Minibinder variants against a Streptomyces UbiC transcription regulator-associated domain

The target is a UbiC transcription regulator-associated domain-containing protein from Streptomyces.

Target sequence, possibly one domain of the protein: MVVAEKYPHGLDRLMGLAETLHEHGSVTNEVRTMGPVPAPAPVAERLRVPPGGDVLYIERLRRLNGLPLSLDLTYIPVDIGTALLGCDLENTDVFRLLESLTGRRLGHADITLEAVNADAHSAAVLQAPRGAAVLMLERLTHLADGRPVDLEFIRFRGDRITMSGLLHRSL

Starting minibinder: SEELIAEAEKLLALAGALVAIIIVVLSDDFMGFGENPSPEQKAEIQKFIDFLKDLASKLVKMAEKKLEKAAEEAS

Modelled complex:
Amino acid sequence: MVVAEKYPHGLDRLMGLAETLHEHGSVTNEVRTMGPVPAPAPVAERLRVPPGGDVLYIERLRRLNGLPLSLDLTYIPVDIGTALLGCDLENTDVFRLLESLTGRRLGHADITLEAVNADAHSAAVLQAPRGAAVLMLERLTHLADGRPVDLEFIRFRGDRITMSGLLHRSL
Amino acid sequence: SEELIAEAEKLLALAGALVAIIIVVLSDDFMGFGENPSPEQKAEIQKFIDFLKDLASKLVKMAEKKLEKAAEEAS
Repeated sequence: MVVAEKYPHGLDRLMGLAETLHEHGSVTNEVRTMGPVPAPAPVAERLRVPPGGDVLYIERLRRLNGLPLSLDLTYIPVDIGTALLGCDLENTDVFRLLESLTGRRLGHADITLEAVNADAHSAAVLQAPRGAAVLMLERLTHLADGRPVDLEFIRFRGDRITMSGLLHRSL
Repeated sequence: SEELIAEAEKLLALAGALVAIIIVVLSDDFMGFGENPSPEQKAEIQKFIDFLKDLASKLVKMAEKKLEKAAEEAS
């Protein structure tokens, strides 16, 4: 029955589209800003750096097929981060650079997900309506010895993926 | 109602955001395991992907129920 196929398979079609976009889509990274900043107190605590001490701040916009996908706000301890200033972060995996620059393997990451409303900056950069629902992923990546080295706050826009999957279902 | 449609659209946007995370996980070394993860580390990445898929499925089902209710209210 066509009706049963229509409703139970909504996620399967989104997953099929995601796999197609992963295999055939173009993911690009734009470095919007990069430089030392005084660490906000919560960032300093998470990275185990002195309160108010400098960290490297990196803001990157990831696009899928030219459309905004995610906005990544990254904080790295300044002793490691200074070496990143000379690196091409648009075309190189930051995790690979962290291993190369420290001479140590990455260990684990702590991940938290929450649903939030996009603030004015996030909405403007992601080209989403003010207050749009987005997922915020917080990721704290450690070296194998347990040192935290990369704290990220990543906001993902998903409405274009979901709407595209639903519309293509009927074709 | 307009409220039910808006709620459904928020749930679908969040499901799409979970899918966007999956795309990123499949594209890079997301879990911080470095180059050439072990079979155990790859299994951990797959568990995370499965968790995201399950959560997205629940959000899509919730949105579909709200859209069905909105259509019933409009008729």

All structures and changes in binding here are computed, not measured.

The first mutant carries Leu14→Arg and Met62→Lys, which together seem to hurt predicted binding badly relative to the starting design, the initial baseline. Leu14, on the binder's first helix, lies against target Ala115, Ala133, Val134 and Leu135, while Met62, on the second helix, has no lasting contact with the target. The mutant cannot be placed reliably. A charged arginine on that hydrophobic patch is a likely cause, though the two replacements are not tested apart. Neither is kept.

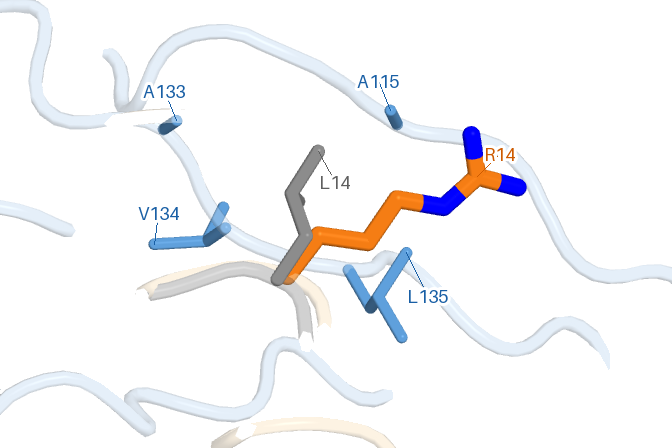
Leu14→Arg overlaid on the baseline pose by target Ala115, Ala133, Val134 and Leu135, with the old side chain gray, the new one orange and target residues blue. Here and below, any dashes link polar atoms that lie close in one sampled model; only those that persist from model to model count as bonds in the text.

For predicted binding, Pro37→Ala with Lys53→Arg is very harmful. Binder Lys53, on the second helix, rests against target Met15, and Pro37 sits in the binder's loop without a steady target partner. No dependable complex emerges for the mutant. Losing proline could loosen the loop, or arginine's broader tip could fit poorly beside the methionine. The baseline stays.

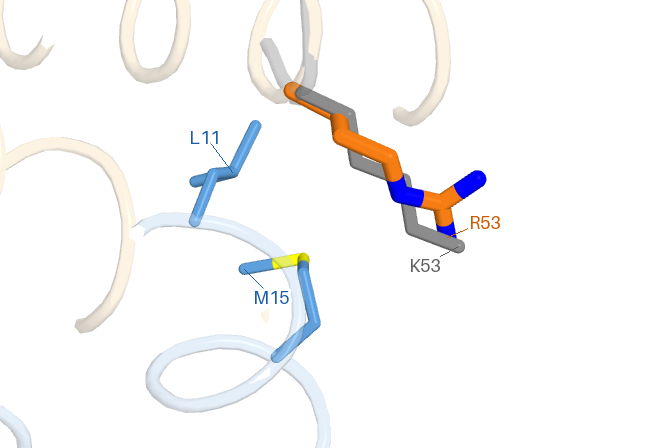
Lys53→Arg overlaid on the baseline pose, with target Leu11 and Met15.

The mutant with Leu26→Phe and Asp29→Asn is predicted to bind far worse. Binder Leu26, near the end of the first helix, leans on target His22, and Asp29 in the binder's loop grazes target Asp93 and Phe95. The mutant has no well-defined binding position. Either the bulk of the aromatic ring or the loss of a negative charge might be responsible, and both replacements are dropped.

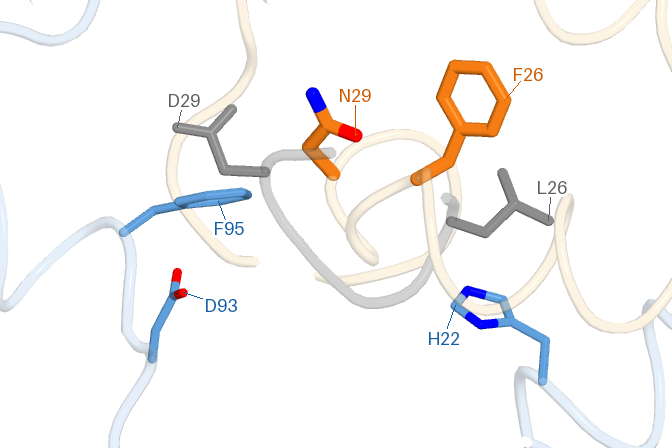
Leu26→Phe and Asp29→Asn overlaid on the baseline pose, with target His22, Asp93 and Phe95.

Leu26→Thr with Phe33→Leu, compared with the baseline, produces roughly equivalent modelled binding. The shorter threonine only brushes target His22. Binder loop residue 33 keeps its hydrogen bond to target Arg105, which runs through the backbone and so needs no particular side chain. Elsewhere, binder Asp29 gains a salt bridge to target Arg62, and binder Met31 loses its contact with target Ile111. These shifts may offset one another, and the mutant is not carried forward.

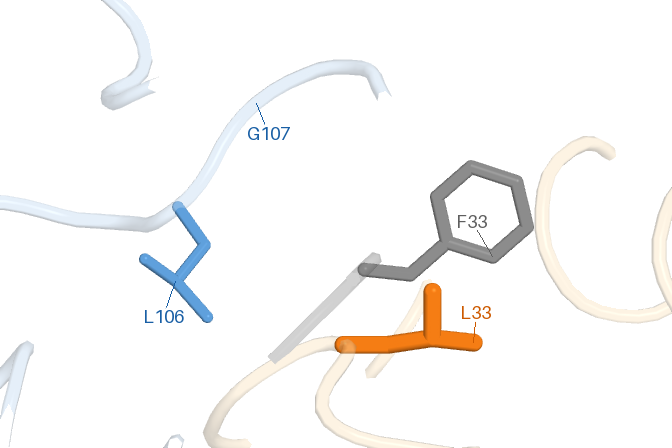
Phe33→Leu beside target Leu106 and Gly107.

Against the baseline, the binder carrying Leu59→Tyr shows a large gain in predicted affinity. Position 59 is on the second helix, and neither leucine nor tyrosine there touches the target consistently. Binder Met31 comes away from target Ile111, but the contacts do not explain the gain. The larger ring might brace the binder's helices in a favorable arrangement. This mutant becomes the baseline.

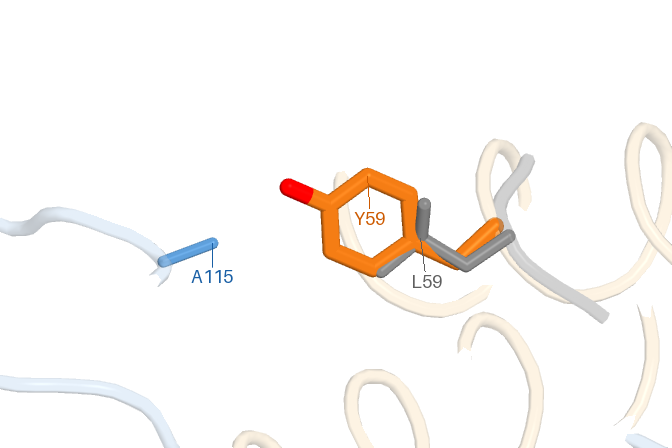
Leu59→Tyr, with target Ala115.

Ala71→Glu seems not to matter for computed binding. Near the end of the binder's second helix, neither side chain holds a contact with the target, so the added charge probably remains in water. The baseline is unchanged.

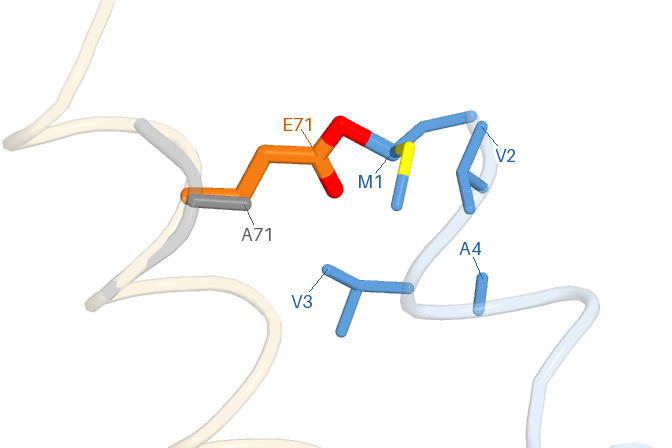
Ala71→Glu, with target Met1, Val2, Val3 and Ala4.

For predicted binding, Val19→Arg is severely harmful. Binder Val19, in the first helix, fits against target Ala18 and Ile161, and with arginine there the binder's placement becomes uncertain. Valine is compact and nonpolar, a good match for those two side chains. Arginine probably lacks both the room for its length and a partner to compensate for taking its charge out of water. Val19 stays.

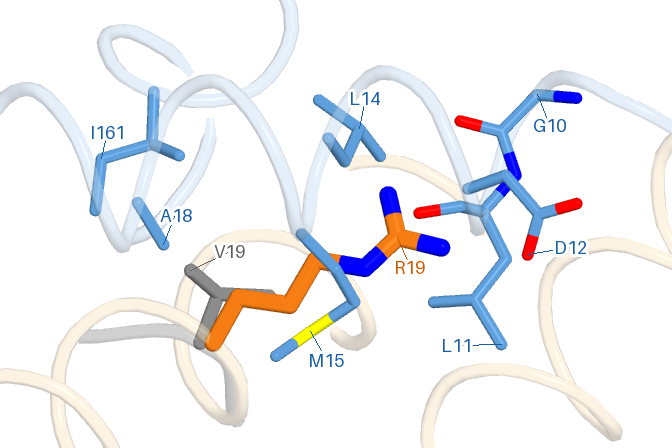
Val19→Arg overlaid on the baseline pose, with target residues including Leu14, Met15, Ala18 and Ile161.

The mutant with Ile21→Leu and Ala71→Glu is expected to bind better. On the binder's first helix, residue 21 lies against target Leu137 and Phe156 as either isomer, while binder Glu71 has no regular partner and binder Leu14 loses touch with target Leu135. Because Ala71→Glu alone makes little difference, the gain plausibly involves leucine's different branching, though no new contact accounts for it. Both replacements enter the baseline.

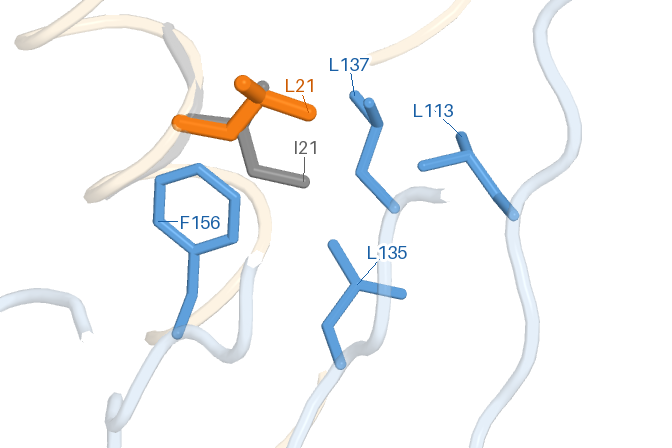
Ile21→Leu beside target Leu113, Leu135, Leu137 and Phe156.

Leu26→Lys, compared with the baseline, produces much looser modelled binding. The binder's leucine rests on target His22, whereas the lysine mutant finds no reliable position. Threonine is tolerated here in an earlier double mutant, so polarity alone is an unlikely explanation, and lysine's length or positive charge may be what suits the histidine poorly. Leu26 is retained.

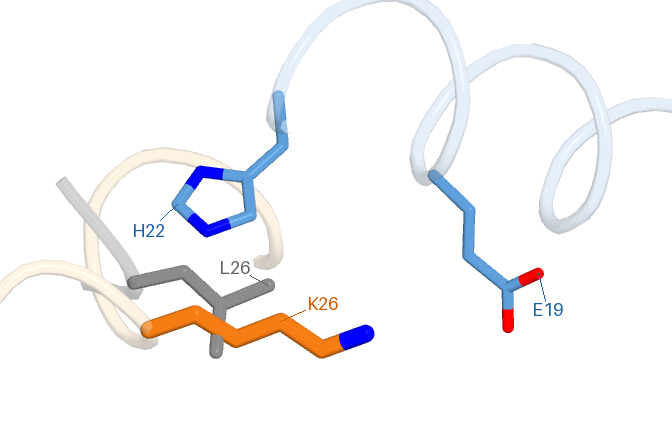
Leu26→Lys overlaid on the baseline pose, with target Glu19 and His22.

Relative to the baseline, the binder carrying Phe33→Asp and Glu71→Arg shows a loss of predicted affinity. Binder residue 33 gives up a glancing contact with target Arg96, and the new arginine just reaches target Leu171. Binder Asp29 settles against target Asp93, and two hydrogen bonds disappear, from binder Ser27 to target His22 and from the backbone of binder Gly32 to target Arg96. Another acid in an already acidic loop may disturb its shape, although the effect of Arg71 cannot be separated. Neither replacement is kept.

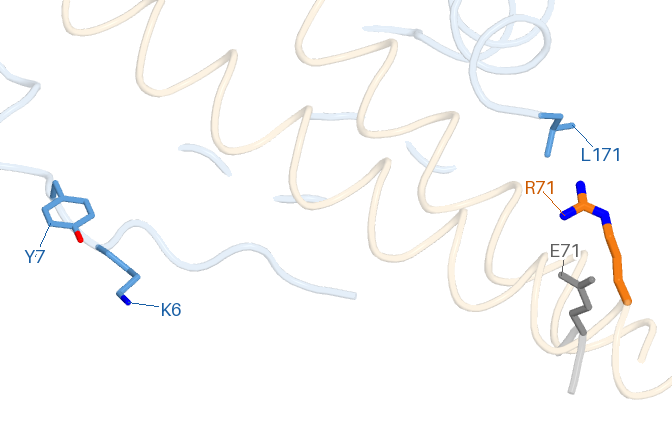
Glu71→Arg, with target Lys6, Tyr7 and Leu171.

Phe30→Thr seems to hurt computed binding. Phe30, in the binder's loop, covers target Leu137 and Arg139 and makes a backbone hydrogen bond to that arginine. Threonine loses these contacts and merely skims target Phe95, and the bond from binder Gly32 to target Arg96 also goes. Binder Asp29 gains a salt bridge to target Arg139 and binder Glu35 meets target Arg96, but these apparently do not make up for the large nonpolar ring. The baseline keeps Phe30.

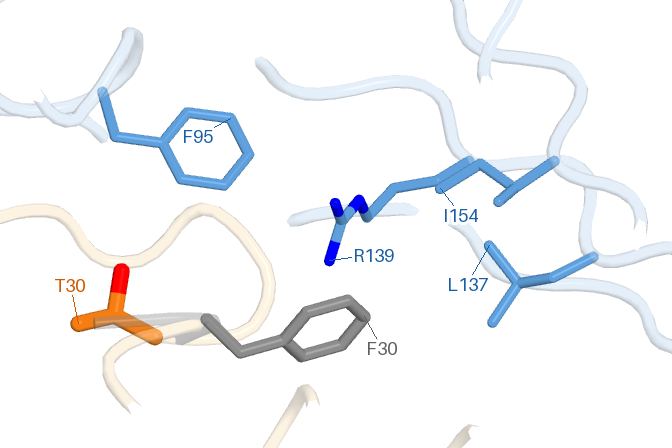
Phe30→Thr beside target Phe95, Leu137, Arg139 and Ile154.

For modelled binding, Ala15→Ser with Asp28→Leu is very harmful. Ala15, on the binder's first helix, lightly touches target Leu14 and Thr162, and Asp28, in the binder's loop, forms a salt bridge with target Arg62. The mutant gives no trustworthy complex. Leucine cannot supply that charge pairing, which is a likely cause, but a polar serine close to the target could contribute too. Both are discarded.

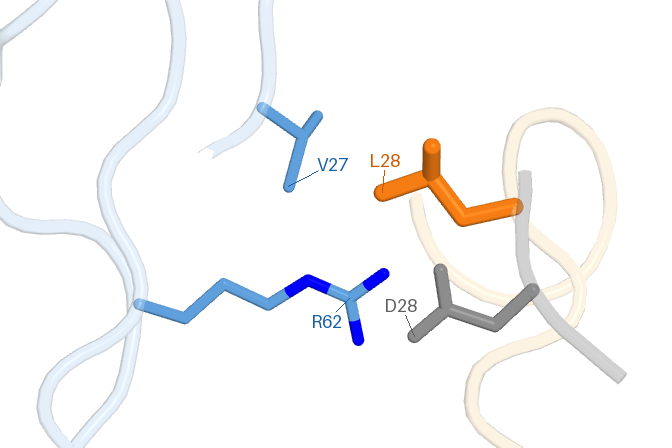
Asp28→Leu, with target Val27 and Arg62.

The Asp29→Asn mutant is predicted to bind far worse. In the baseline, binder Asp29 forms a salt bridge with target Arg96 while sitting near the like charge of target Asp93. Asparagine has no persistent target contact, and the binder takes up a different position. The attraction appears to be worth more than the repulsion costs. This replacement could also explain the earlier result with Leu26→Phe, leaving that phenylalanine's own effect unknown. Asp29 stays.

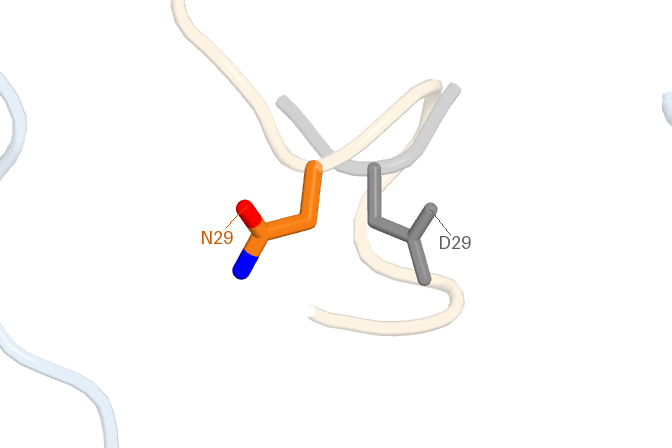
Asp29→Asn, with the baseline binder overlaid on the mutant's pose.

Leu21→Ile with Asp28→Glu, compared with the baseline, produces tighter predicted binding. Binder residue 21, isoleucine again, still meets target Leu137 and Phe156, and binder Glu28 preserves the salt bridge to target Arg62. Binder Ala20 and Val24 lose contact with target Phe156, so the contacts offer no clear reason for the gain. Since the opposite swap at 21 accompanies an earlier improvement, glutamate's longer reach is a plausible contributor, but it is not tested alone. Both replacements join the baseline.

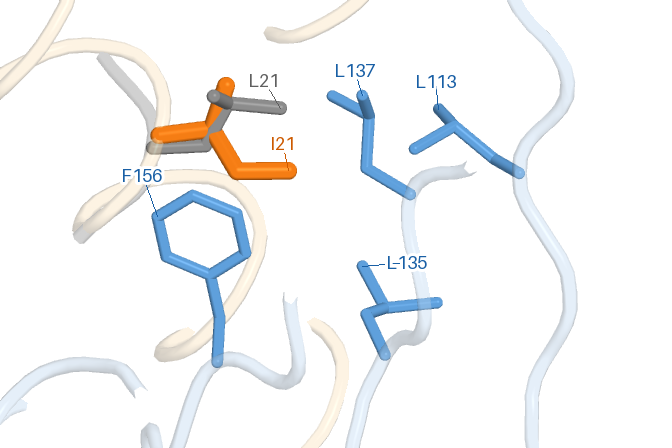
Leu21→Ile beside target Leu113, Leu135, Leu137 and Phe156.

In comparison to the baseline, the binder carrying Phe33→Leu and Ile45→Glu shows essentially no change in predicted affinity. Leucine in the loop grazes target Arg96 just as phenylalanine does, and residue 45, on the second helix, has no lasting target contact in either form. Binder Ser27 picks up a contact with target Val27 without evident benefit. The mutant is not carried forward.

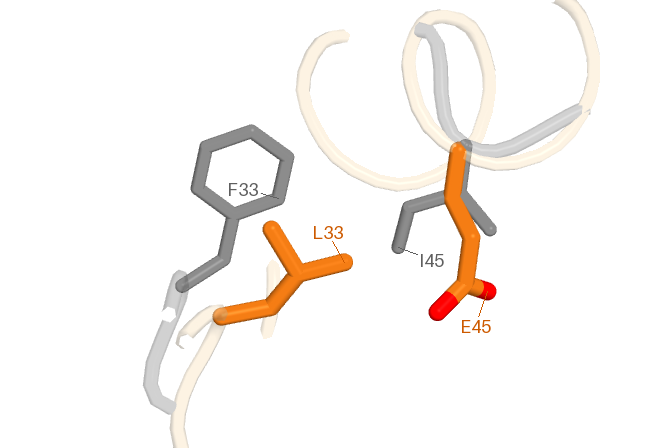
Phe33→Leu and Ile45→Glu on the binder.

The best design overall differs from the start by Asp28→Glu, Leu59→Tyr and Ala71→Glu. It is predicted to bind far better than the start, and its interface is modelled with confidence.

Final minibinder: SEELIAEAEKLLALAGALVAIIIVVLSEDFMGFGENPSPEQKAEIQKFIDFLKDLASKYVKMAEKKLEKAEEEAS

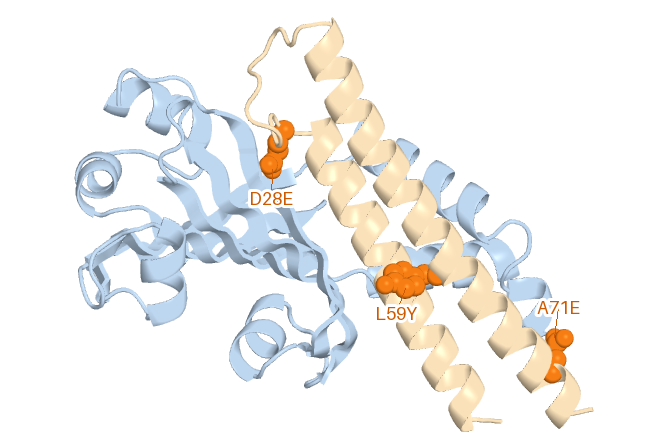
The whole final complex, with the target pale blue, the binder pale orange and the changed side chains Glu28, Tyr59 and Glu71 as orange spheres.

The predictions favor a binder whose first helix presents a broad nonpolar surface. Binder Leu14 and Leu18 cover the patch around target Leu135, binder Ala17 and an isoleucine or leucine at 21 meet target Phe156, and binder Val19, Ile22 and Ile23 lie along the target helix bearing Met15 and Ala18. Toward the ends of the first helix, Leu12 makes a backbone hydrogen bond to target Thr162, while Leu26 and Ser27 engage target His22. The second helix adds contacts from Lys53, Ser57, Val60, Leu67 and Glu71 to the target's N-terminal stretch, and tyrosine is strongly preferred to leucine at 59 despite making no steady contact.

In the binder's loop, the predictions favor an acid at 28 for target Arg62, aspartate at 29, and a large nonpolar side chain such as phenylalanine at 30 for target Leu137 and Arg139. Position 33 appears to accept leucine as well as phenylalanine. They weigh against long, positively charged side chains at binder positions 19 and 26, and probably 14, against a small polar residue at 30, and against removing the negative charge at 29 or, less certainly, 28.